# Shaping a Helical Minibinder Against a Single-Stranded DNA-Binding Protein

The target, a single-stranded DNA-binding protein from a Chloroflexota bacterium, has the sequence: MLNKCQIIGHLGADPEMRNSASGALVATFNVAVNYWFRDSDGASQEQTEWYSVVVSGREAELCQQYLFKGSRVYCEGPNRTRQYQTQEGELRYVTELYARSVKFLSPRSASPGTGPSESSFESDGAEPF

The starting design is a minibinder of 63 residues: SDFEAIFAAIAAEAGDDPEVLREFIYDVQENIRYMEENGFDPEEIASYRRFLAKLQEMLREIS

Modelled complex:
């Protein structure tokens, strides 16, 4: 049996970090994947698919260090669907890519100009660091 | 391999446009620099270097 998903796309937000029940580090992030196809009329169409990606262990540490909103990334691993219950008691299903391999395709300095510049002194209530 | 899939995707996006390919090459070079400066696994860095070499070869072929 084969369950292998490969995506290249961009992060929608910085990775969220947590620890599993066993104490292993886990990174989660959403990846936007754009692709083109021809519709029945022969016209080019573009669609964006969102993938929920889960990374654990050492790879999660690397994701924390390297990835940020807008980062281009390659992820490979099985897709798995799990069930959870909302606070209202409704059952929901989520499909996640459990990445076994992550390759970083944007440099860390490729952030959209949101570096840790502190030229404004009006942000005394925020901790940008 | 993972980098073979990535290379195919980049080649499809770049086509015969060397400027698109130069942009990807710059990004990979910056990735490698960051990894070296931050103590990433040498074998991981080597895999990116091999990938960079393939991109540079492609640039020479379409230039």
């Amino acid at each position: 049996m084969l369950n292998k998903c490969q995506i290249i796309g961009h992060l929608g937000a910085d990775p969220e970090m947590r620890n599993s029940a066993s104490g292993a580090l886990v990174a989660t992030f959403n990846v936007a994947v754009n692709y083109w196809f021809r519709d029945s009329d022969g016209a080019s169409q573009e669609q964006t698919e969102w993938y929920s990606v889960v990374v654990s262990g050492r790879e999660a540490e690397l994701c924390q260090q390297y990835l940020f909103k807008g980062s281009r990334v390659y992820c490979e691993g099985p897709n798995r669907t799990r069930q959870y219950q909302t606070q209202e008691g409704e059952l929901r299903y989520v499909t996640e890519l459990y990445a076994r391999s992550v390759k970083f395709l944007s440099p860390r300095s490729a952030s959209p100009g949101t570096g840790p510049s502190e030229s404004s002194f009006e942000s005394d209530g925020a901790e940008p660091f | 391999s993972d980098f073979e899939a990535i290379f195919a995707a980049i080649a499809a996006e770049a086509g015969d446009d060397p400027e698109v390919l130069r942009e990807f090459i710059y990004d990979v070079q910056e990735n490698i620099r960051y990894m070296e400066e931050n103590g990433f696994d040498p074998e991981e860095i080597a895999s990116y270097r091999r990938f960079l070499a393939k991109l540079q070869e492609m640039l020479r072929e379409i230039s």

The site spans strands of the target that carry I8, R72, Y74, E76 and S101 to F104, a loop from L105 to R108, and a helix that includes L62 and Y66. The binder's first helix lies over target I8, Y74 and K103. Its second runs from target R72 past P107 to Y66, and the following loop and third helix meet target L62, K103 and F104.

Structures and outcomes alike are computed predictions, with no assay behind them. Each round makes one mutation in the best design so far, the incumbent, and is judged against it.

## Contacts across the three helices

The first round makes D2->V in helix 1. The aspartate rests against target Y74 and hydrogen bonds to Y74 and S101, although it lies near the like charge of E76. For this variant, the predicted strength of binding shrinks sharply, and the starting design stays. The variant cannot be placed reliably on the target. Valine's side chain forms no hydrogen bonds, a loss that probably outweighs any relief from repulsion.

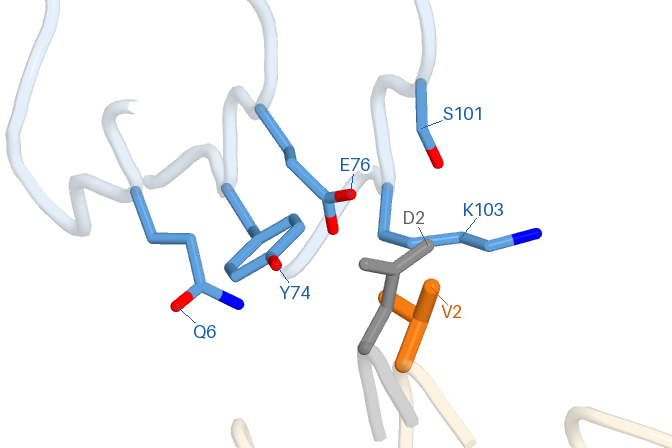
Binder D2->V is shown with the old side chain in gray, the new one in orange, and target Q6, Y74, E76, S101 and K103 in blue. Throughout, dashed lines are the polar contacts of just the one model drawn; the description keeps to bonds found in a majority of the models.

Further along helix 1, A9->L enlarges an alanine that only grazes target I8. Predicted binding worsens, and alanine is retained. No dependable arrangement emerges for the complex, so crowding near target I8 is only a possible explanation.

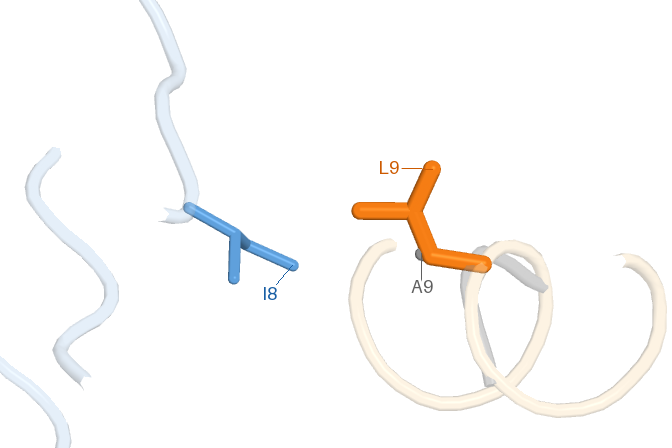
Binder A9->L appears beside target I8, with the variant laid onto the earlier design's pose.

In helix 2, F24->Y adds a hydroxyl to a ring that leans on target R72. The mutation greatly weakens modelled binding and is dropped. The binder's position becomes uncertain; perhaps the polar group enters a space where it finds no partner.

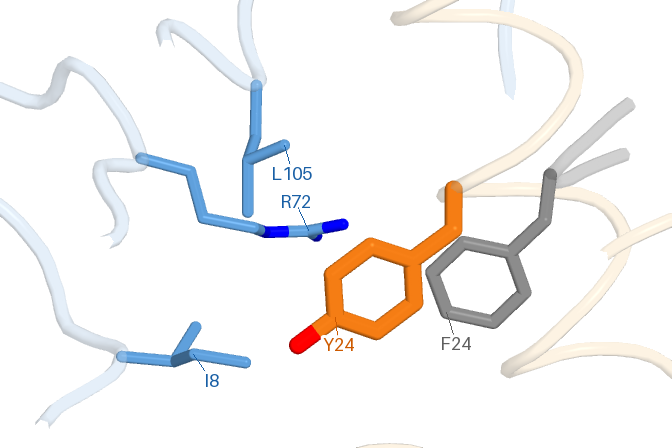
Binder F24->Y is drawn with target I8, R72 and L105.

In helix 3, E44->S replaces a glutamate that forms a salt bridge with target K103. For the serine variant, the expected strength of binding shrinks, so glutamate stays. There is no trustworthy pose to inspect, but a short, neutral side chain presumably gives up the ion pair without compensation.

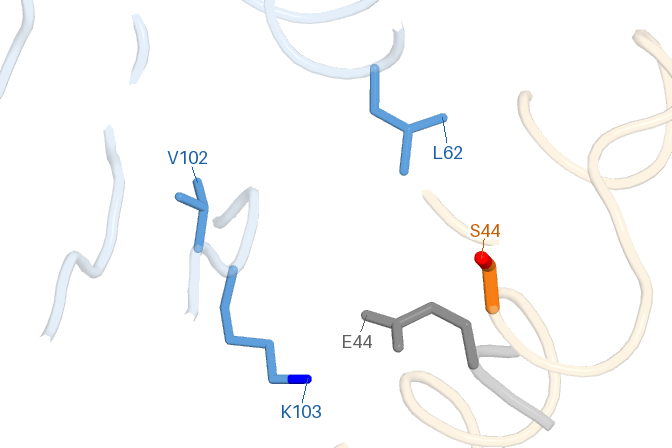
Binder E44->S is shown near target L62, V102 and K103.

Back in helix 1, F3->W exchanges a phenylalanine lying against target K103 for a larger aromatic residue. Predicted binding improves greatly, and the variant becomes the incumbent. The tryptophan meets the same lysine, while binder D2 loses its contact with it. The broader indole may cover the lysine's aliphatic stem better, though no new partner accounts for so large a gain.

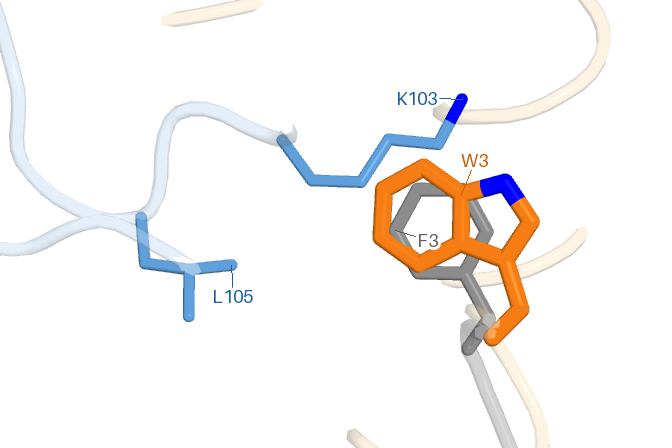
Binder F3->W is drawn beside target K103 and L105.

## The target helix and its neighboring strand

N31->L makes a polar position in helix 2 hydrophobic. In the incumbent, the asparagine touches target Y66 and hydrogen bonds both to it and to the backbone of F104. The mutation leaves computed binding essentially unchanged and is not adopted. Leucine makes a backbone hydrogen bond to target Y66 and nestles among Y66, F104, L105, S106 and P107, so wider packing plausibly offsets the lost amide.

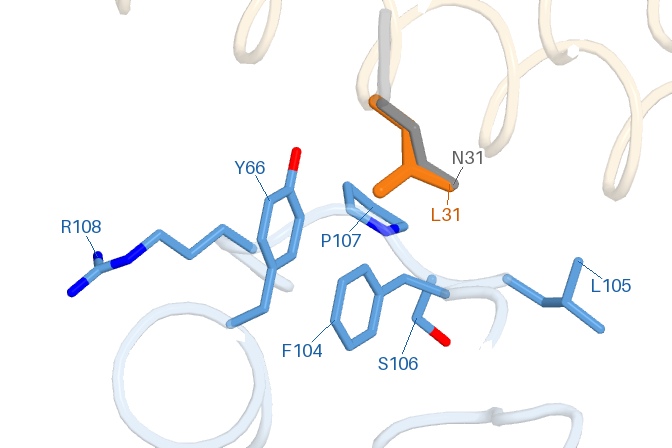
Binder N31->L appears among target Y66 and F104 to R108.

E44->R reverses the charge of the helix 3 residue paired with target K103. For the arginine variant, the predicted strength of binding grows, and the mutation is carried forward. The salt bridge now goes to target E59, and binder F40 gains contact with target Q65. Taken with the serine result, this suggests that the position benefits from a long, charged side chain, and that the target helix offers the better partner.

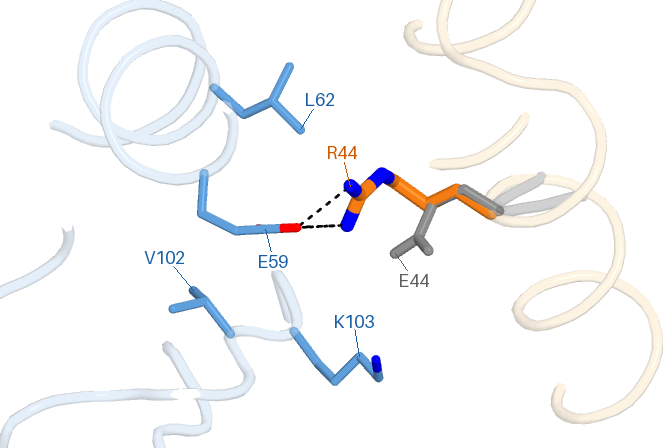
Binder E44->R is shown with target E59, L62, V102 and K103.

In the loop before helix 3, F40->Y alters a ring seated against target L62, Q65 and Y66. Modelled binding worsens, and phenylalanine remains. Tyrosine keeps the contacts with target L62 and Y66 but trades packing against Q65 for a hydrogen bond. That bond may not repay the cost of drawing a hydroxyl out of water.

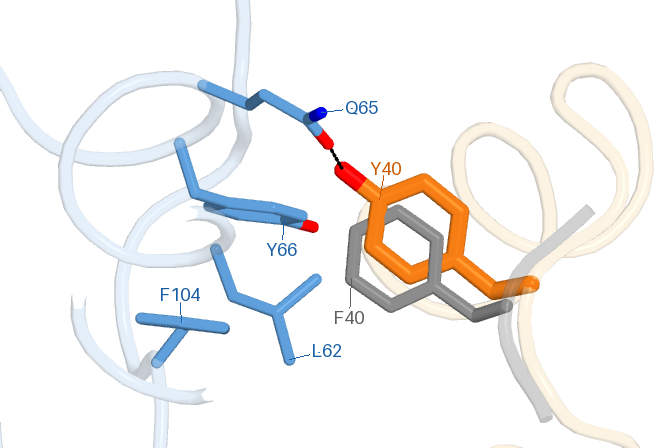
Binder F40->Y is drawn against target L62, Q65, Y66 and F104.

N31->F puts an aromatic ring in place of the helix 2 asparagine bonded to target Y66 and the F104 backbone. This severely weakens predicted binding and is discarded. Phenylalanine contacts both residues and makes a backbone hydrogen bond to target Y66. Binder D27 gains contact with target S106, but binder F40 parts from target Q65 and Y66. Since leucine is tolerated, the likely difficulty is the ring's bulk and rigidity.

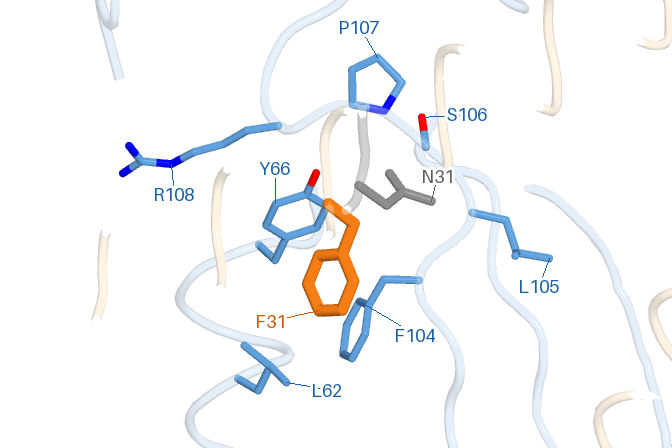
Binder N31->F appears with target L62, Y66 and F104 to R108.

## The strand face and the rim

A5->Q lengthens a helix 1 residue that makes glancing contact with target Q6 and Y74. For this variant, the computed strength of binding shrinks, and alanine is kept. Glutamine brushes only target Q6, while binder Y26 picks up a contact with target P116. These small changes do not clearly explain the decline.

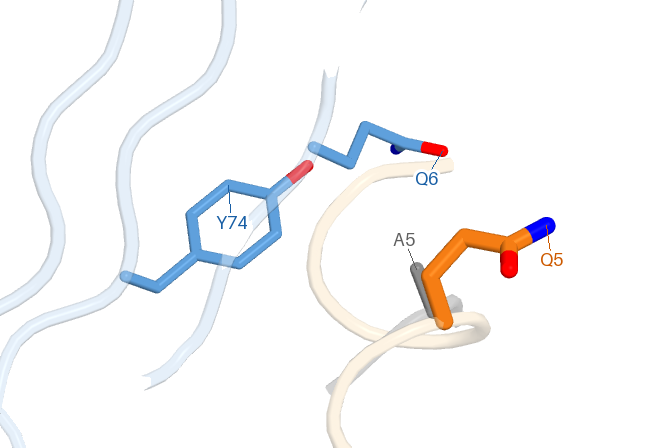
Binder A5->Q is shown beside target Q6 and Y74.

In helix 3, Y48->I removes a tyrosine that hydrogen bonds to the backbone of target F104. Expected binding worsens drastically, and the incumbent stands. The variant has no well-defined placement. Isoleucine lacks both the reach and the hydroxyl of tyrosine, and either could matter.

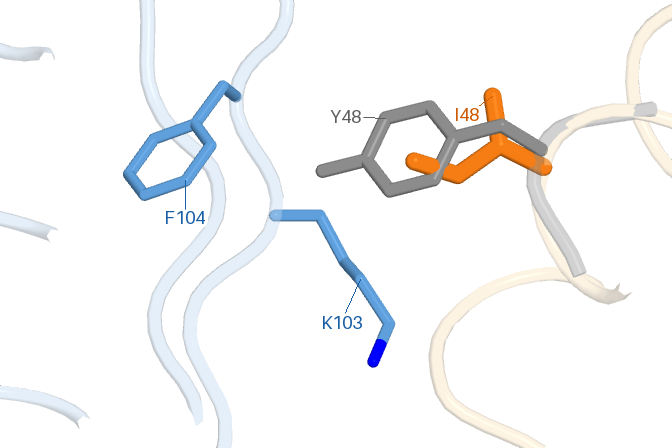
Binder Y48->I is drawn near target K103 and F104, with the variant laid onto the earlier design's pose.

Near the end of helix 2, N38->H changes a residue that only skims target Q65. The mutation strengthens predicted binding and joins the incumbent. Histidine's own contact is just as faint. Binder N31, however, moves its hydrogen bond from the backbone of target F104 to that of S106 and stops packing against Y66. The benefit may be indirect, but the contacts leave its cause open.

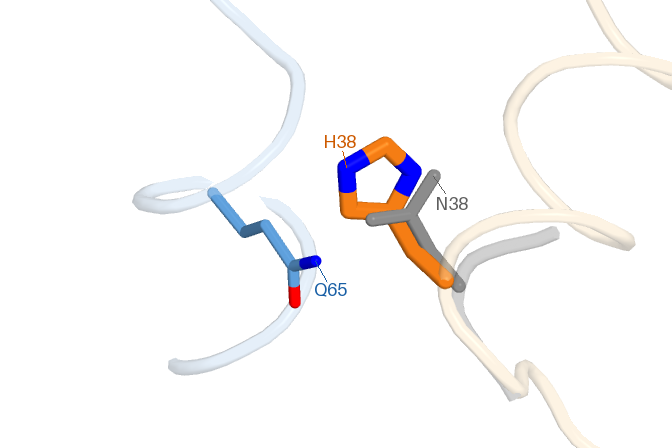
Binder N38->H appears next to target Q65.

## Helix 2 along the target loop

E30->V replaces a glutamate that lies against target P107. For the valine variant, the modelled strength of binding shrinks steeply, so glutamate is retained. Valine still touches the proline, binder N31 regains its bond to the target F104 backbone, and binder N31 and M35 both settle against target Y66. The added contacts do not explain the loss, although the poor helix propensity of a β-branched residue could contribute.

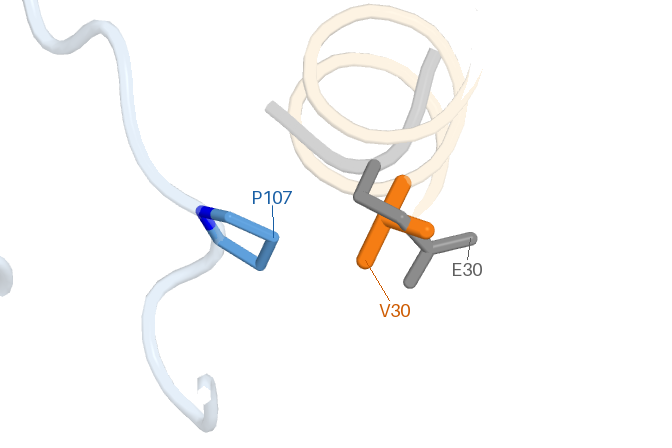
Binder E30->V is shown against target P107.

One turn along, Y34->L removes an aromatic ring in contact with target Y66 and R108. Predicted binding worsens greatly, and tyrosine stays. Leucine touches target P107 and R108 but no longer Y66. Binder N31 also loses its hydrogen bond to that tyrosine while gaining one to the target F104 backbone. The larger ring seems to be needed to span the target's helix and loop.

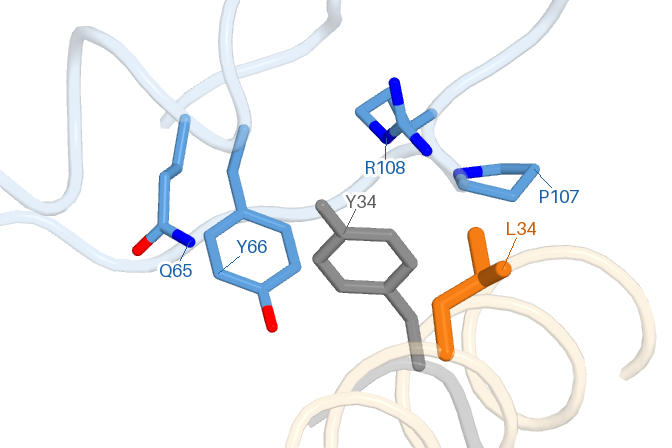
Binder Y34->L is drawn with target Q65, Y66, P107 and R108.

## Around target Y74, K103 and F104

D2->E adds a methylene to the helix 1 aspartate that hydrogen bonds to target Y74 and S101. The mutation weakens computed binding and is set aside. Glutamate keeps the bond to target S101, still lies by Y74 and E76, and gains a salt bridge with K103, but the hydrogen bond to Y74 disappears. Together with the valine result, this suggests that aspartate's precise bonding geometry matters more than an added ion pair.

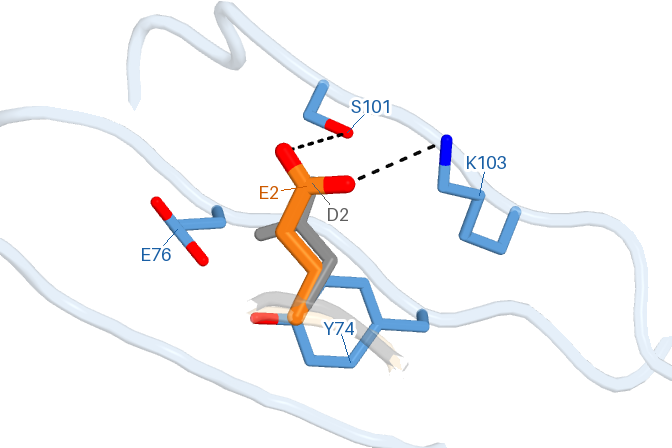
Binder D2->E appears among target Y74, E76, S101 and K103.

Y48->F keeps the helix 3 ring and deletes only the hydroxyl that bonds to the backbone of target F104. For this variant, the predicted strength of binding falls a long way, and tyrosine is kept. Phenylalanine scarcely reaches target F104, and binder N31 switches from the target S106 backbone to that of F104. Both replacements at position 48 thus point to the hydroxyl's hydrogen bond as a likely anchor.

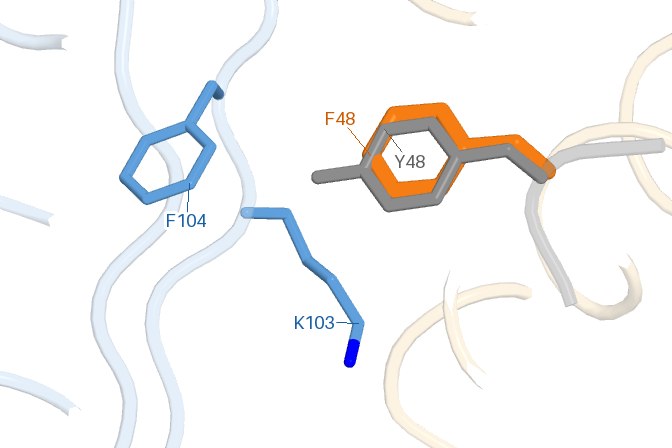
Binder Y48->F is shown beside target K103 and F104.

I6->F enlarges a helix 1 side chain tucked among target I8, Y74, K103 and L105. Modelled binding worsens sharply, and isoleucine remains. The ring loses target I8 and the binder shifts, bringing its A9 onto target Y74 and its F24 onto target I8 and L105. Binder D2 loses both its hydrogen bond and its packing with target Y74. The ring is probably too large to fit without displacing the helix.

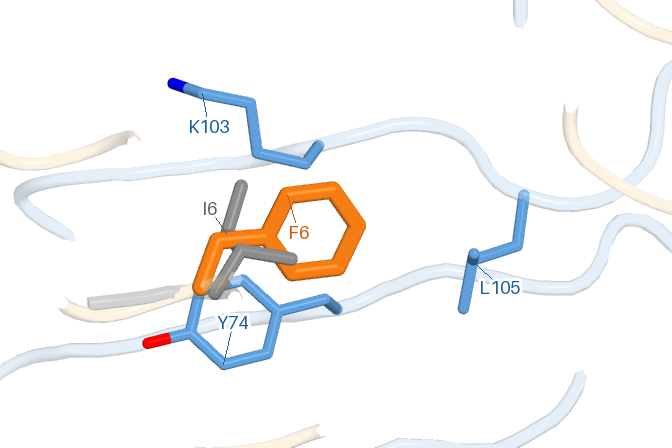
Binder I6->F is drawn with target Y74, K103 and L105, with the old binder laid onto the new pose.

## Charged positions on helices 2 and 3

E23->Q neutralizes a helix 2 glutamate that has no lasting contact with the target. The mutation leaves expected binding about the same, and the incumbent is unchanged. Glutamine finds no stable partner either, consistent with a position outside the working interface.

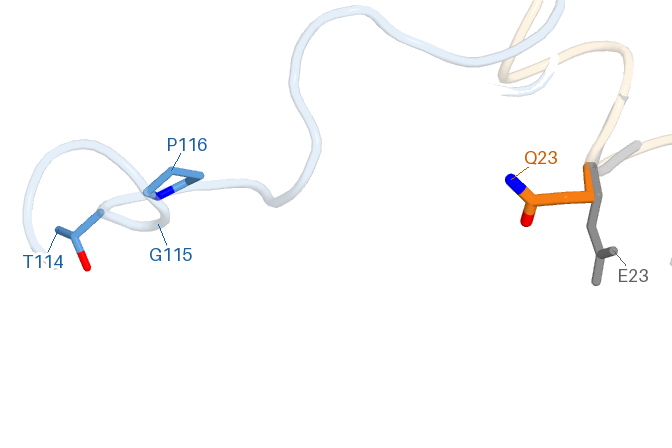
Binder E23->Q appears with target T114, G115 and P116.

R44->E restores the original helix 3 residue, replacing an arginine that pairs with target E59 and now also rests on L62. For the glutamate variant, the predicted strength of binding shrinks, so arginine stays. The salt bridge returns to target K103, and binder N31 moves its bond from the target S106 backbone to that of F104. The preference for arginine therefore holds with binder H38 present, probably because arginine engages the target helix through both charge and packing.

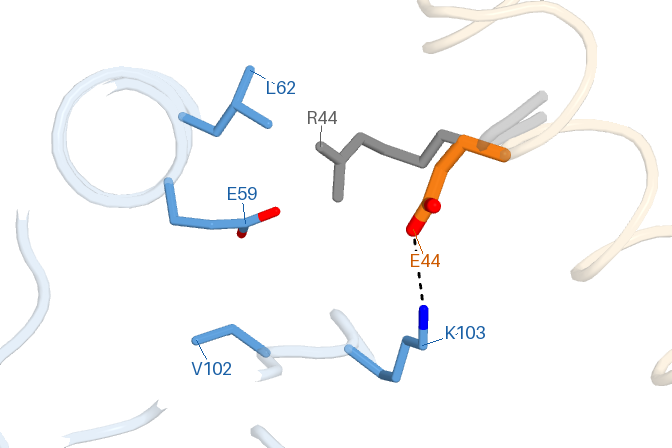
Binder R44->E is shown near target E59, L62, V102 and K103.

## The interface as a whole

The best design carries F3->W/N38->H/E44->R. It is predicted to bind far better than the starting design, and its interface is modelled with confidence.

Its sequence is: SDWEAIFAAIAAEAGDDPEVLREFIYDVQENIRYMEEHGFDPERIASYRRFLAKLQEMLREIS

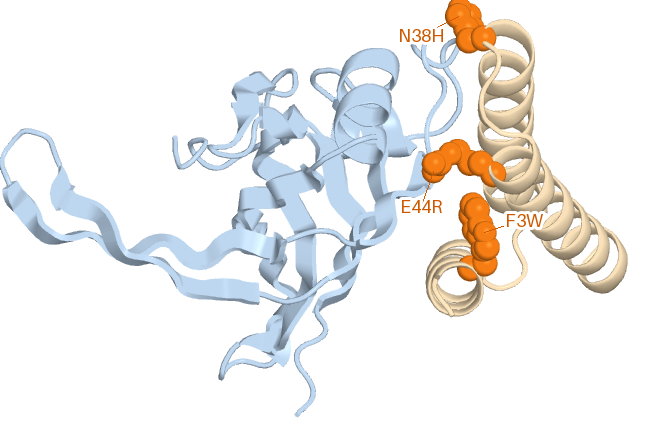
The whole final complex shows the target in pale blue and the binder in pale orange, with side chains that differ from the start as orange spheres.

The predictions favor a binder that combines precisely placed hydrogen bonds with closely fitted packing. On the target's strands, they favor aspartate at binder position 2 for target Y74 and S101, and tyrosine at 48 for the target F104 backbone. Between these, isoleucine at 6 suits the patch around target I8 and L105, and tryptophan at 3 suits target K103. Phenylalanine is preferred at 24, against target R72, which also forms a salt bridge with the untested binder D27.

Along the target's helix and loop, the favored binder residues are tyrosine at 34 to span target Y66 and R108, phenylalanine at 40 against target L62, and arginine at 44 to pair with target E59. Glutamate at 30 and histidine at 38 are also preferred, for less evident reasons. Binder position 31 accepts asparagine or leucine, and position 23 can lose its charge with little predicted effect.

The changes to avoid in the binder, on this computed evidence, are added bulk at 5, 6 and 9, phenylalanine at 31, valine at 30, a short neutral residue at 44, and hydroxyls on the rings at 24 and 40. Giving up a hydrogen bond at 2 or 48 lowers predicted binding in every variant tried, even one that gains a salt bridge in exchange.